# A nanobody against the strands of an SRPBCC family protein

The target, an SRPBCC family protein from Actinomycetes: MVRVRGSLDIARPVEEVFDFVADQRNEVRYNPAMTDSIKITDGPIGVGTRFHATILRRGKPLAVIVEYTGFDRPHLLASRSVMKGAVVTGQVRCEPVAGGGRNAPSGRASSTSSKPGPTPSD

The starting nanobody, numbered sequentially rather than by an antibody scheme: QVQLVESGGALVQPGGSLRLSCAASGFTLSDYDVRWYRQAPGKEREWVAGMFPIMDPISYEDSVKGRFTISRDDARNTVYLQMNSLKPEDTAVYYCNVILDRHYWGQGTQVTVSS

## The site

The site lay mostly on target strands carrying Asp36, Ile38, His52, Thr54, Pro61 and Ile65, with Ile40 and Asp42 in an adjoining loop. All three of the nanobody's CDR loops and part of its framework made contact. Every structure and outcome here was computed, with each swap judged by a prediction of the interface rather than by experiment.

## CDR3 and CDR2 near target residues 56 to 65

The first mutant carried L100Y in CDR3, where the leucine had only grazed target Leu56, Gly59, Lys60 and Pro61. It was predicted to bind far worse than the starting design. No reliable binding arrangement emerged, perhaps because this edge had little room for an aromatic ring.

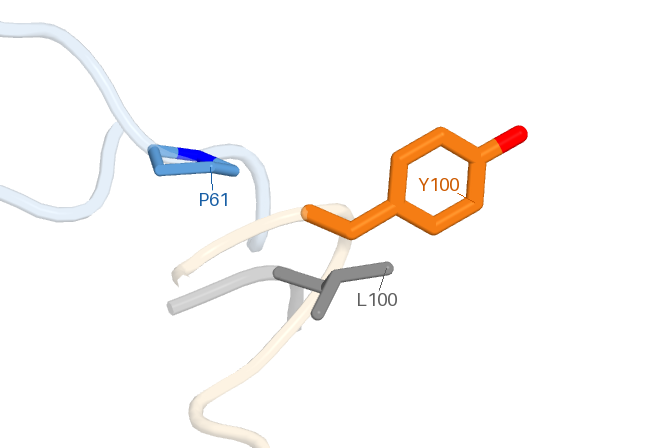
L100Y beside target Pro61, with the old side chain gray, the new one orange and target residues blue. In every panel, a dashed line is a polar contact in that particular model; only those that persist from model to model count as bonds in the text.

P53I and I54L changed two CDR2 residues, neither in steady contact with the target. This mutant outperformed the start in silico and became the current lead. Leu54 packed against target Ala63, Val64 and Ile65, while Ile53 made no steady contact and binder Asp56 left target Ile40. Leucine's different branching may have let it reach this hydrophobic patch, although neither swap was tested alone.

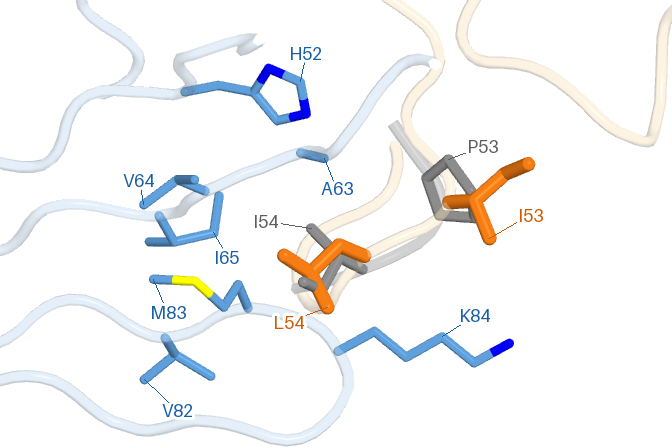
P53I and I54L near target Ala63, Val64 and Ile65.

## The center, around target Asp36 and Ile38

R35L was paired with F52R. In CDR1, Arg35 had formed a salt bridge with target Asp36, hydrogen-bonded to Thr54 and packed on Ile38; in CDR2, Phe52 had rested on target Ile38 and His52. Predicted binding was far worse than for the current lead, with no dependable pose. Removing a charge partner and putting a charge on a hydrophobic surface could each have been costly.

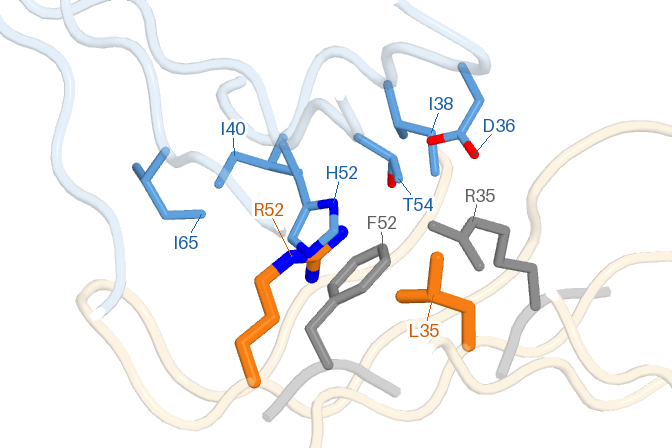
R35L and F52R with target Asp36, Ile38, His52 and Thr54.

I99F replaced a CDR3 isoleucine nestled against target Thr35, Asp36 and Thr54. The mutant underperformed heavily in silico. Its placement was uncertain, and the ring may have been too bulky for that spot.

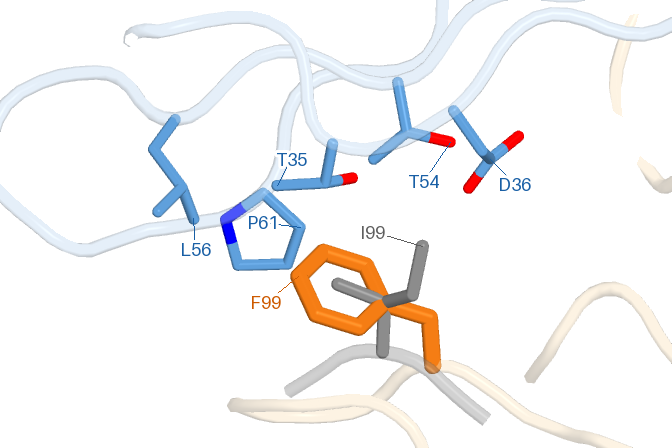
I99F with target Thr35, Asp36 and Thr54.

R35H altered the partner of target Asp36, while D101Y changed a CDR3 aspartate that brushed target Leu56 and Gly59. Together they were predicted to bind much worse. No convincing complex formed. Histidine, shorter and mostly uncharged, was probably a poor substitute in the salt bridge, but the tyrosine may have contributed.

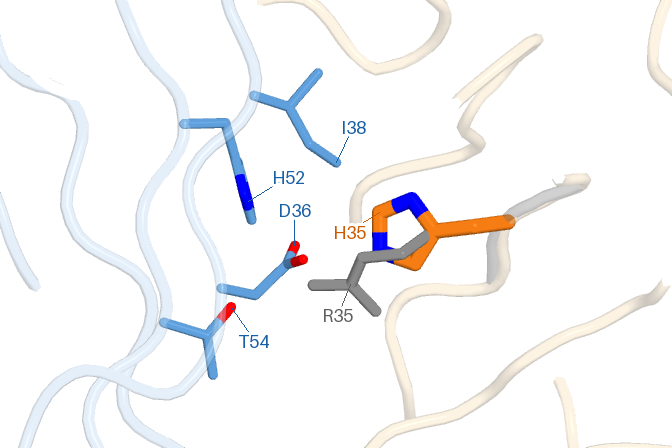
R35H, overlaid on the earlier pose, with target Asp36, Ile38 and Thr54.

## The flanks, at target Ile40, Ile65 and Pro61

P57I replaced a CDR2 proline that had no lasting target contact. The mutant was predicted to bind better and became the current lead, retaining P53I and I54L. Ile57 packed on target Ile40 and Ile65, binder Leu54 reached target Met83, and binder Ser59 gained a hydrogen bond to the backbone of target Ile40. The added packing apparently outweighed a lost salt bridge between binder Asp56 and target Arg50.

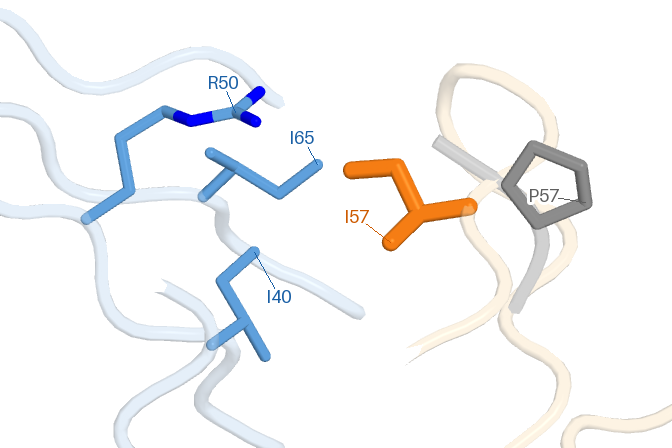
P57I with target Ile40, Arg50 and Ile65.

Y32P removed a CDR1 ring that lay against target Pro61. This mutant underperformed the current lead in silico. The new proline made no steady contact, and binder Asp101 and His103 lost packing on target Gly59 and Asp36, respectively. Aromatic rings stack well on proline, so the tyrosine may have steadied this side of the interface.

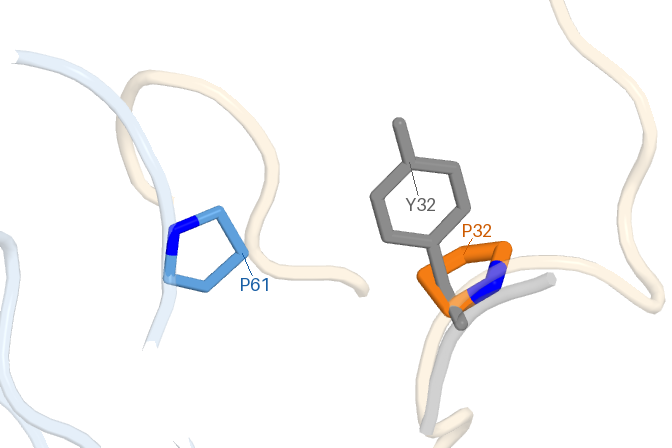
Y32P beside target Pro61.

R35I and I99L changed two binder residues that had both touched target Asp36 and Thr54. The pair was predicted to bind worse. Ile35 kept only the contact with target Ile38, and Leu99 packed instead on target Pro61, Leu62 and Ala63. Binder Tyr37 lost its hydrogen bond to target Asp36, and Tyr32 left target Pro61. The nanobody seemed to have shifted, with new packing around target Ile40 failing to compensate.

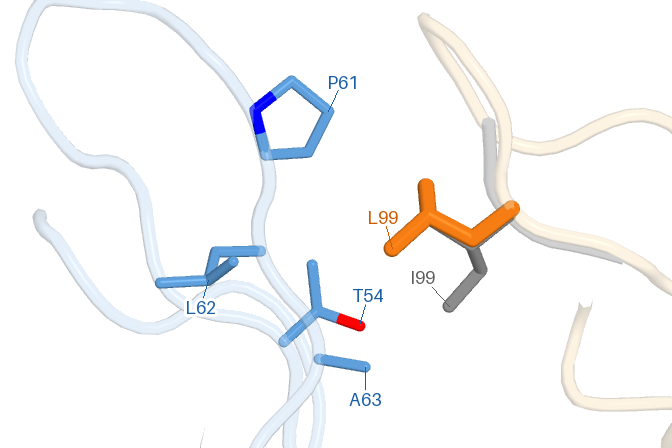
I99L with target Thr54, Pro61, Leu62 and Ala63, the old binder overlaid on the new pose.

L29V changed a CDR1 residue without steady target contact, and M55E a CDR2 methionine resting on target Ile65. Predicted binding was about the same, so the current lead stayed. Val29 made no steady contact either. Glu55 still touched target Ile65 and added a salt bridge with Arg50, while binder Arg35 lost its packing on target Ile38. The new bridge may have barely repaid the cost of stripping water from its charges.

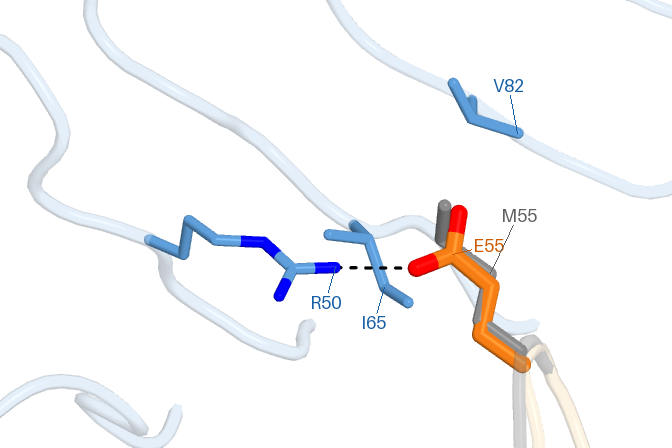
M55E with target Arg50, Ile65 and Val82.

## Target Ile38 and His52, and the surrounding rim

F52Q replaced the ring on target Ile38 and His52, and D101F replaced the aspartate now packed on target Gly59. In silico, the mutant underperformed by a wide margin. It had no trustworthy pose, and the loss could have come from either the missing ring or the added one.

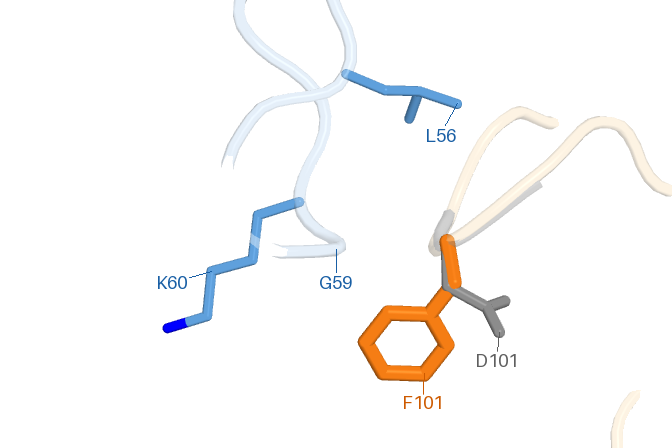
D101F, overlaid on the earlier pose, with target Leu56, Gly59 and Lys60.

F52K changed that same phenylalanine alone. It was predicted to bind far worse, again without a settled pose. This single swap suggested that target Ile38 and His52 suited a flat, nonpolar partner much better than a flexible, charged one.

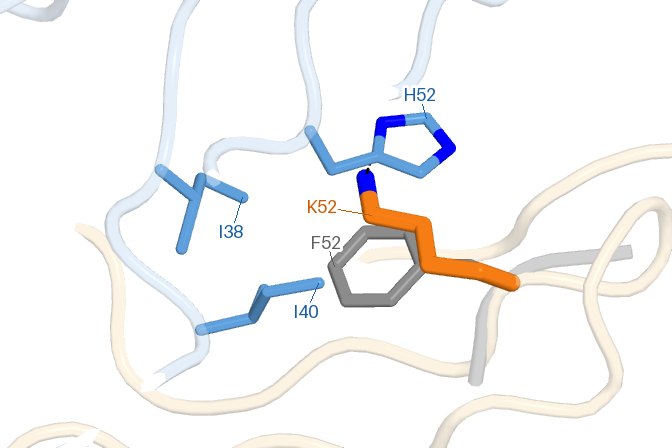
F52K with target Ile38, Ile40 and His52.

S59G removed the serine that packed on target Ile40 and hydrogen-bonded to its backbone, while L100V shortened the leucine skimming target Pro61 and its neighbors. The mutant underperformed in silico. Val100 kept the same light contacts, but binder Gly59 made no steady ones, and binder Asp33 lost its hydrogen bond to target His52. The contacts pointed toward the missing serine, without isolating it.

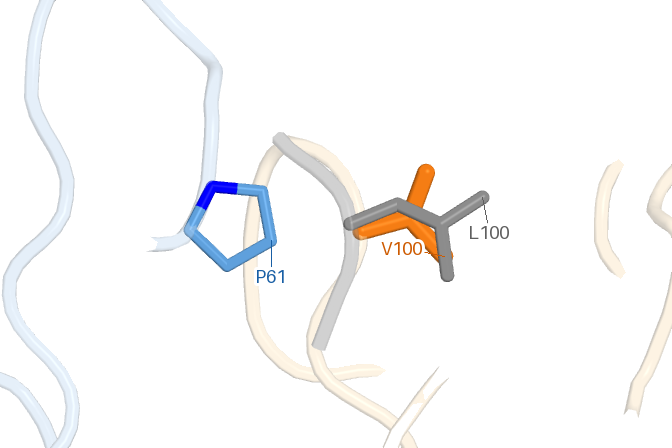
L100V beside target Pro61.

F52R returned, this time with D101G, changing the residues that lay on target Ile38 and His52 and on target Gly59, respectively. Binding was predicted to be much worse. No clear pose was found, consistent with the result for lysine at binder position 52, though the glycine could also have loosened CDR3.

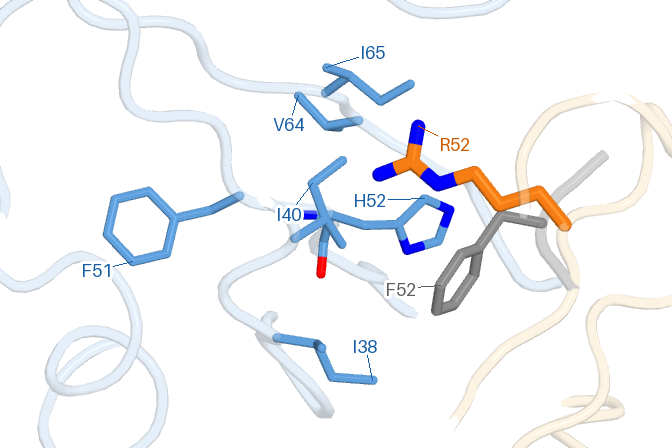
F52R, overlaid on the earlier pose, with target Ile38, Ile40 and His52.

## The Asp36 salt bridge and the CDR2 contacts

R35Y replaced the arginine bridging to target Asp36, and I57L the isoleucine on target Ile40 and Ile65. This mutant greatly underperformed in silico. Tyr35 packed on target Ile38 but made neither of arginine's polar bonds, and Leu57 only grazed target Ile40, Arg50 and Ile65. Although binder Phe52 reached target Ile40, both swapped positions had lost contacts, and either might explain the drop.

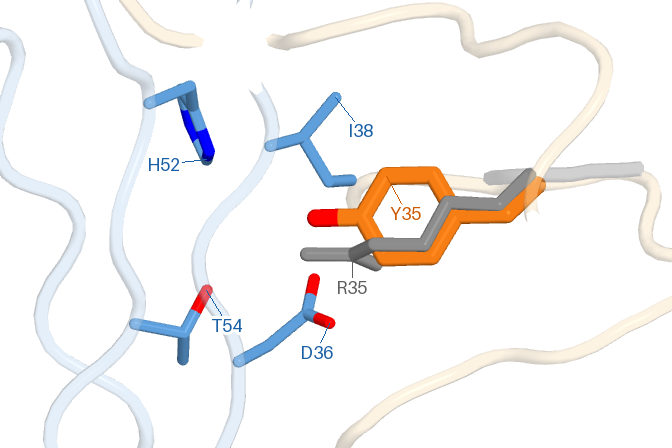
R35Y with target Asp36, Ile38, His52 and Thr54.

I57W enlarged the residue on target Ile40 and Ile65, and D101L made the one on target Gly59 hydrophobic. The combination was predicted to bind far worse. The complex was poorly defined; tryptophan may have overfilled the space, but the swaps could not be separated.

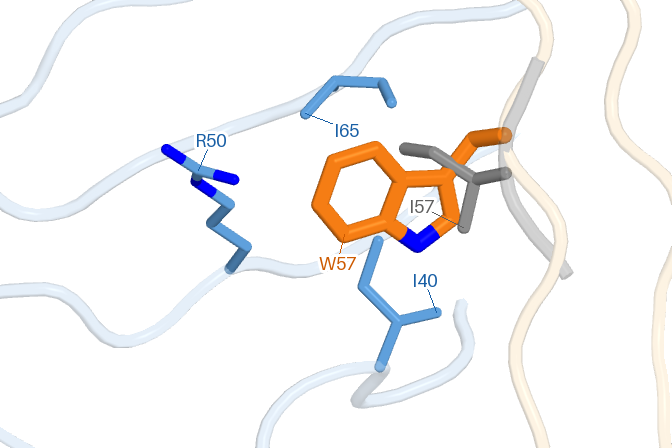
I57W with target Ile40, Arg50 and Ile65.

R35Y and F52Y put tyrosines in place of two residues packed on target Ile38. The mutant underperformed sharply in silico and gave no reliable pose. Tyr35 could not supply a positive charge to target Asp36, so whether binder position 52 tolerated an extra hydroxyl remained unknown.

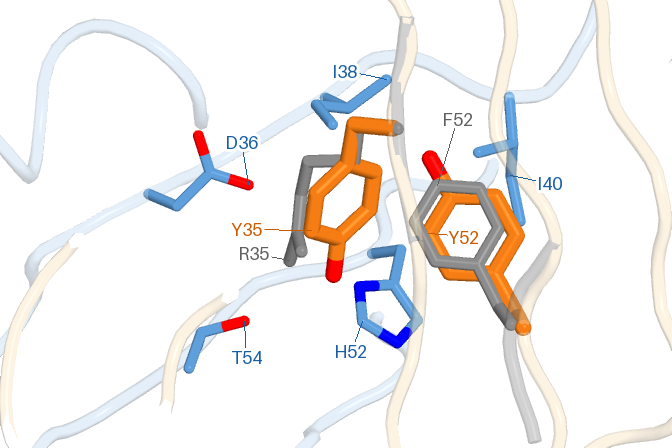
R35Y and F52Y, overlaid on the earlier pose, with target Asp36, Ile38 and His52.

M55G and D101S trimmed side chains touching target Ile65 and Gly59, respectively. Predicted binding was essentially unchanged, and the current lead was kept. Gly55 made no steady contact, Ser101 brushed target Leu56 and Gly59, and binder Leu54 lost target Met83. Neither original side chain appeared essential, suggesting that earlier losses involving binder Asp101 came from the accompanying swaps or the particular replacements.

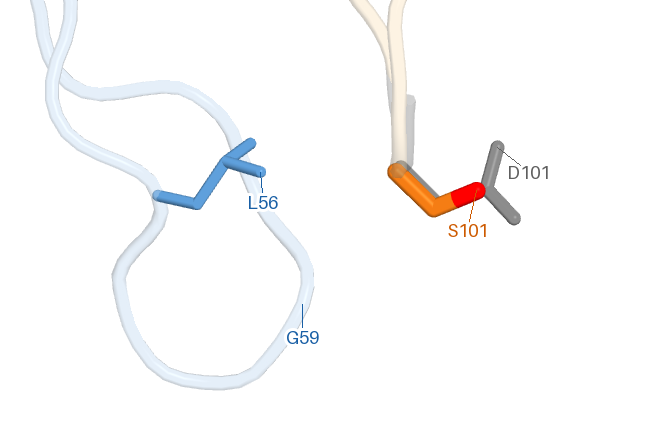
D101S with target Leu56 and Gly59.

S59K lengthened the serine bonded to the backbone of target Ile40. It was predicted to bind worse. Lys59 still packed on Ile40 and gained a salt bridge with target Asp42, but the backbone bond disappeared. Binder Asp33, Arg35 and Leu54 also lost contacts with target His52, Ile38 and Met83, respectively. As with glycine, the result suggested that serine's short hydrogen bond helped seat the nanobody.

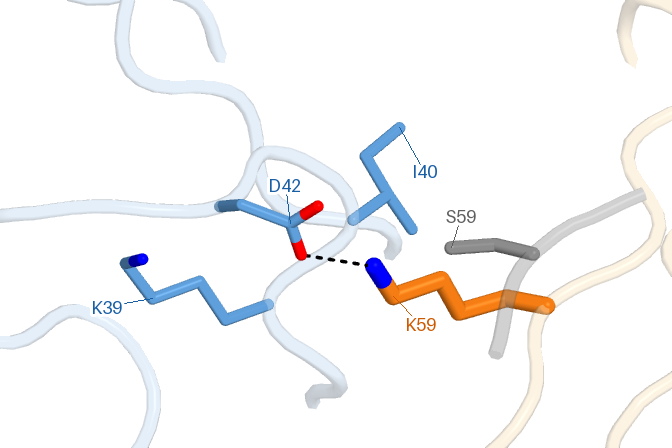
S59K with target Lys39, Ile40 and Asp42.

## What the target wants

The best design carried P53I, I54L and P57I. It had a confidently modelled interface and was predicted to bind far better than the start.

Its sequence: QVQLVESGGALVQPGGSLRLSCAASGFTLSDYDVRWYRQAPGKEREWVAGMFILMDIISYEDSVKGRFTISRDDARNTVYLQMNSLKPEDTAVYYCNVILDRHYWGQGTQVTVSS

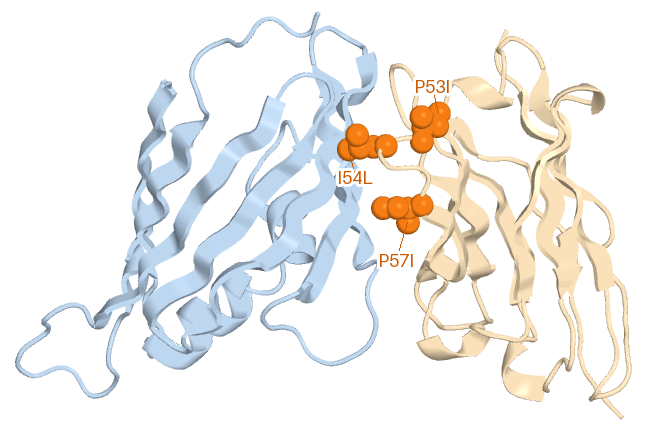
The final complex, with the target pale blue, the binder pale orange and the changed side chains as orange spheres.

At the center, the predictions favored binder Arg35 opposite target Asp36 and Thr54, although it was never swapped alone. They also favored Phe52 on target Ile38 and His52, Ile99 against target Thr35, Asp36 and Thr54, Tyr32 on target Pro61, and the small, hydrogen-bonding Ser59 beside target Ile40.

The predicted gains came with medium-sized aliphatic side chains in CDR2: Leu54, introduced alongside Ile53, on the patch from target Ala63 to Ile65, and Ile57 against target Ile40 and Ile65. Binder position 55 was forgiving, and 101 accepted serine.

The predictions argued against aromatic rings at binder positions 99 and 100, a positive charge at 52, proline at 32, and trading the backbone hydrogen bond at 59 for a salt bridge.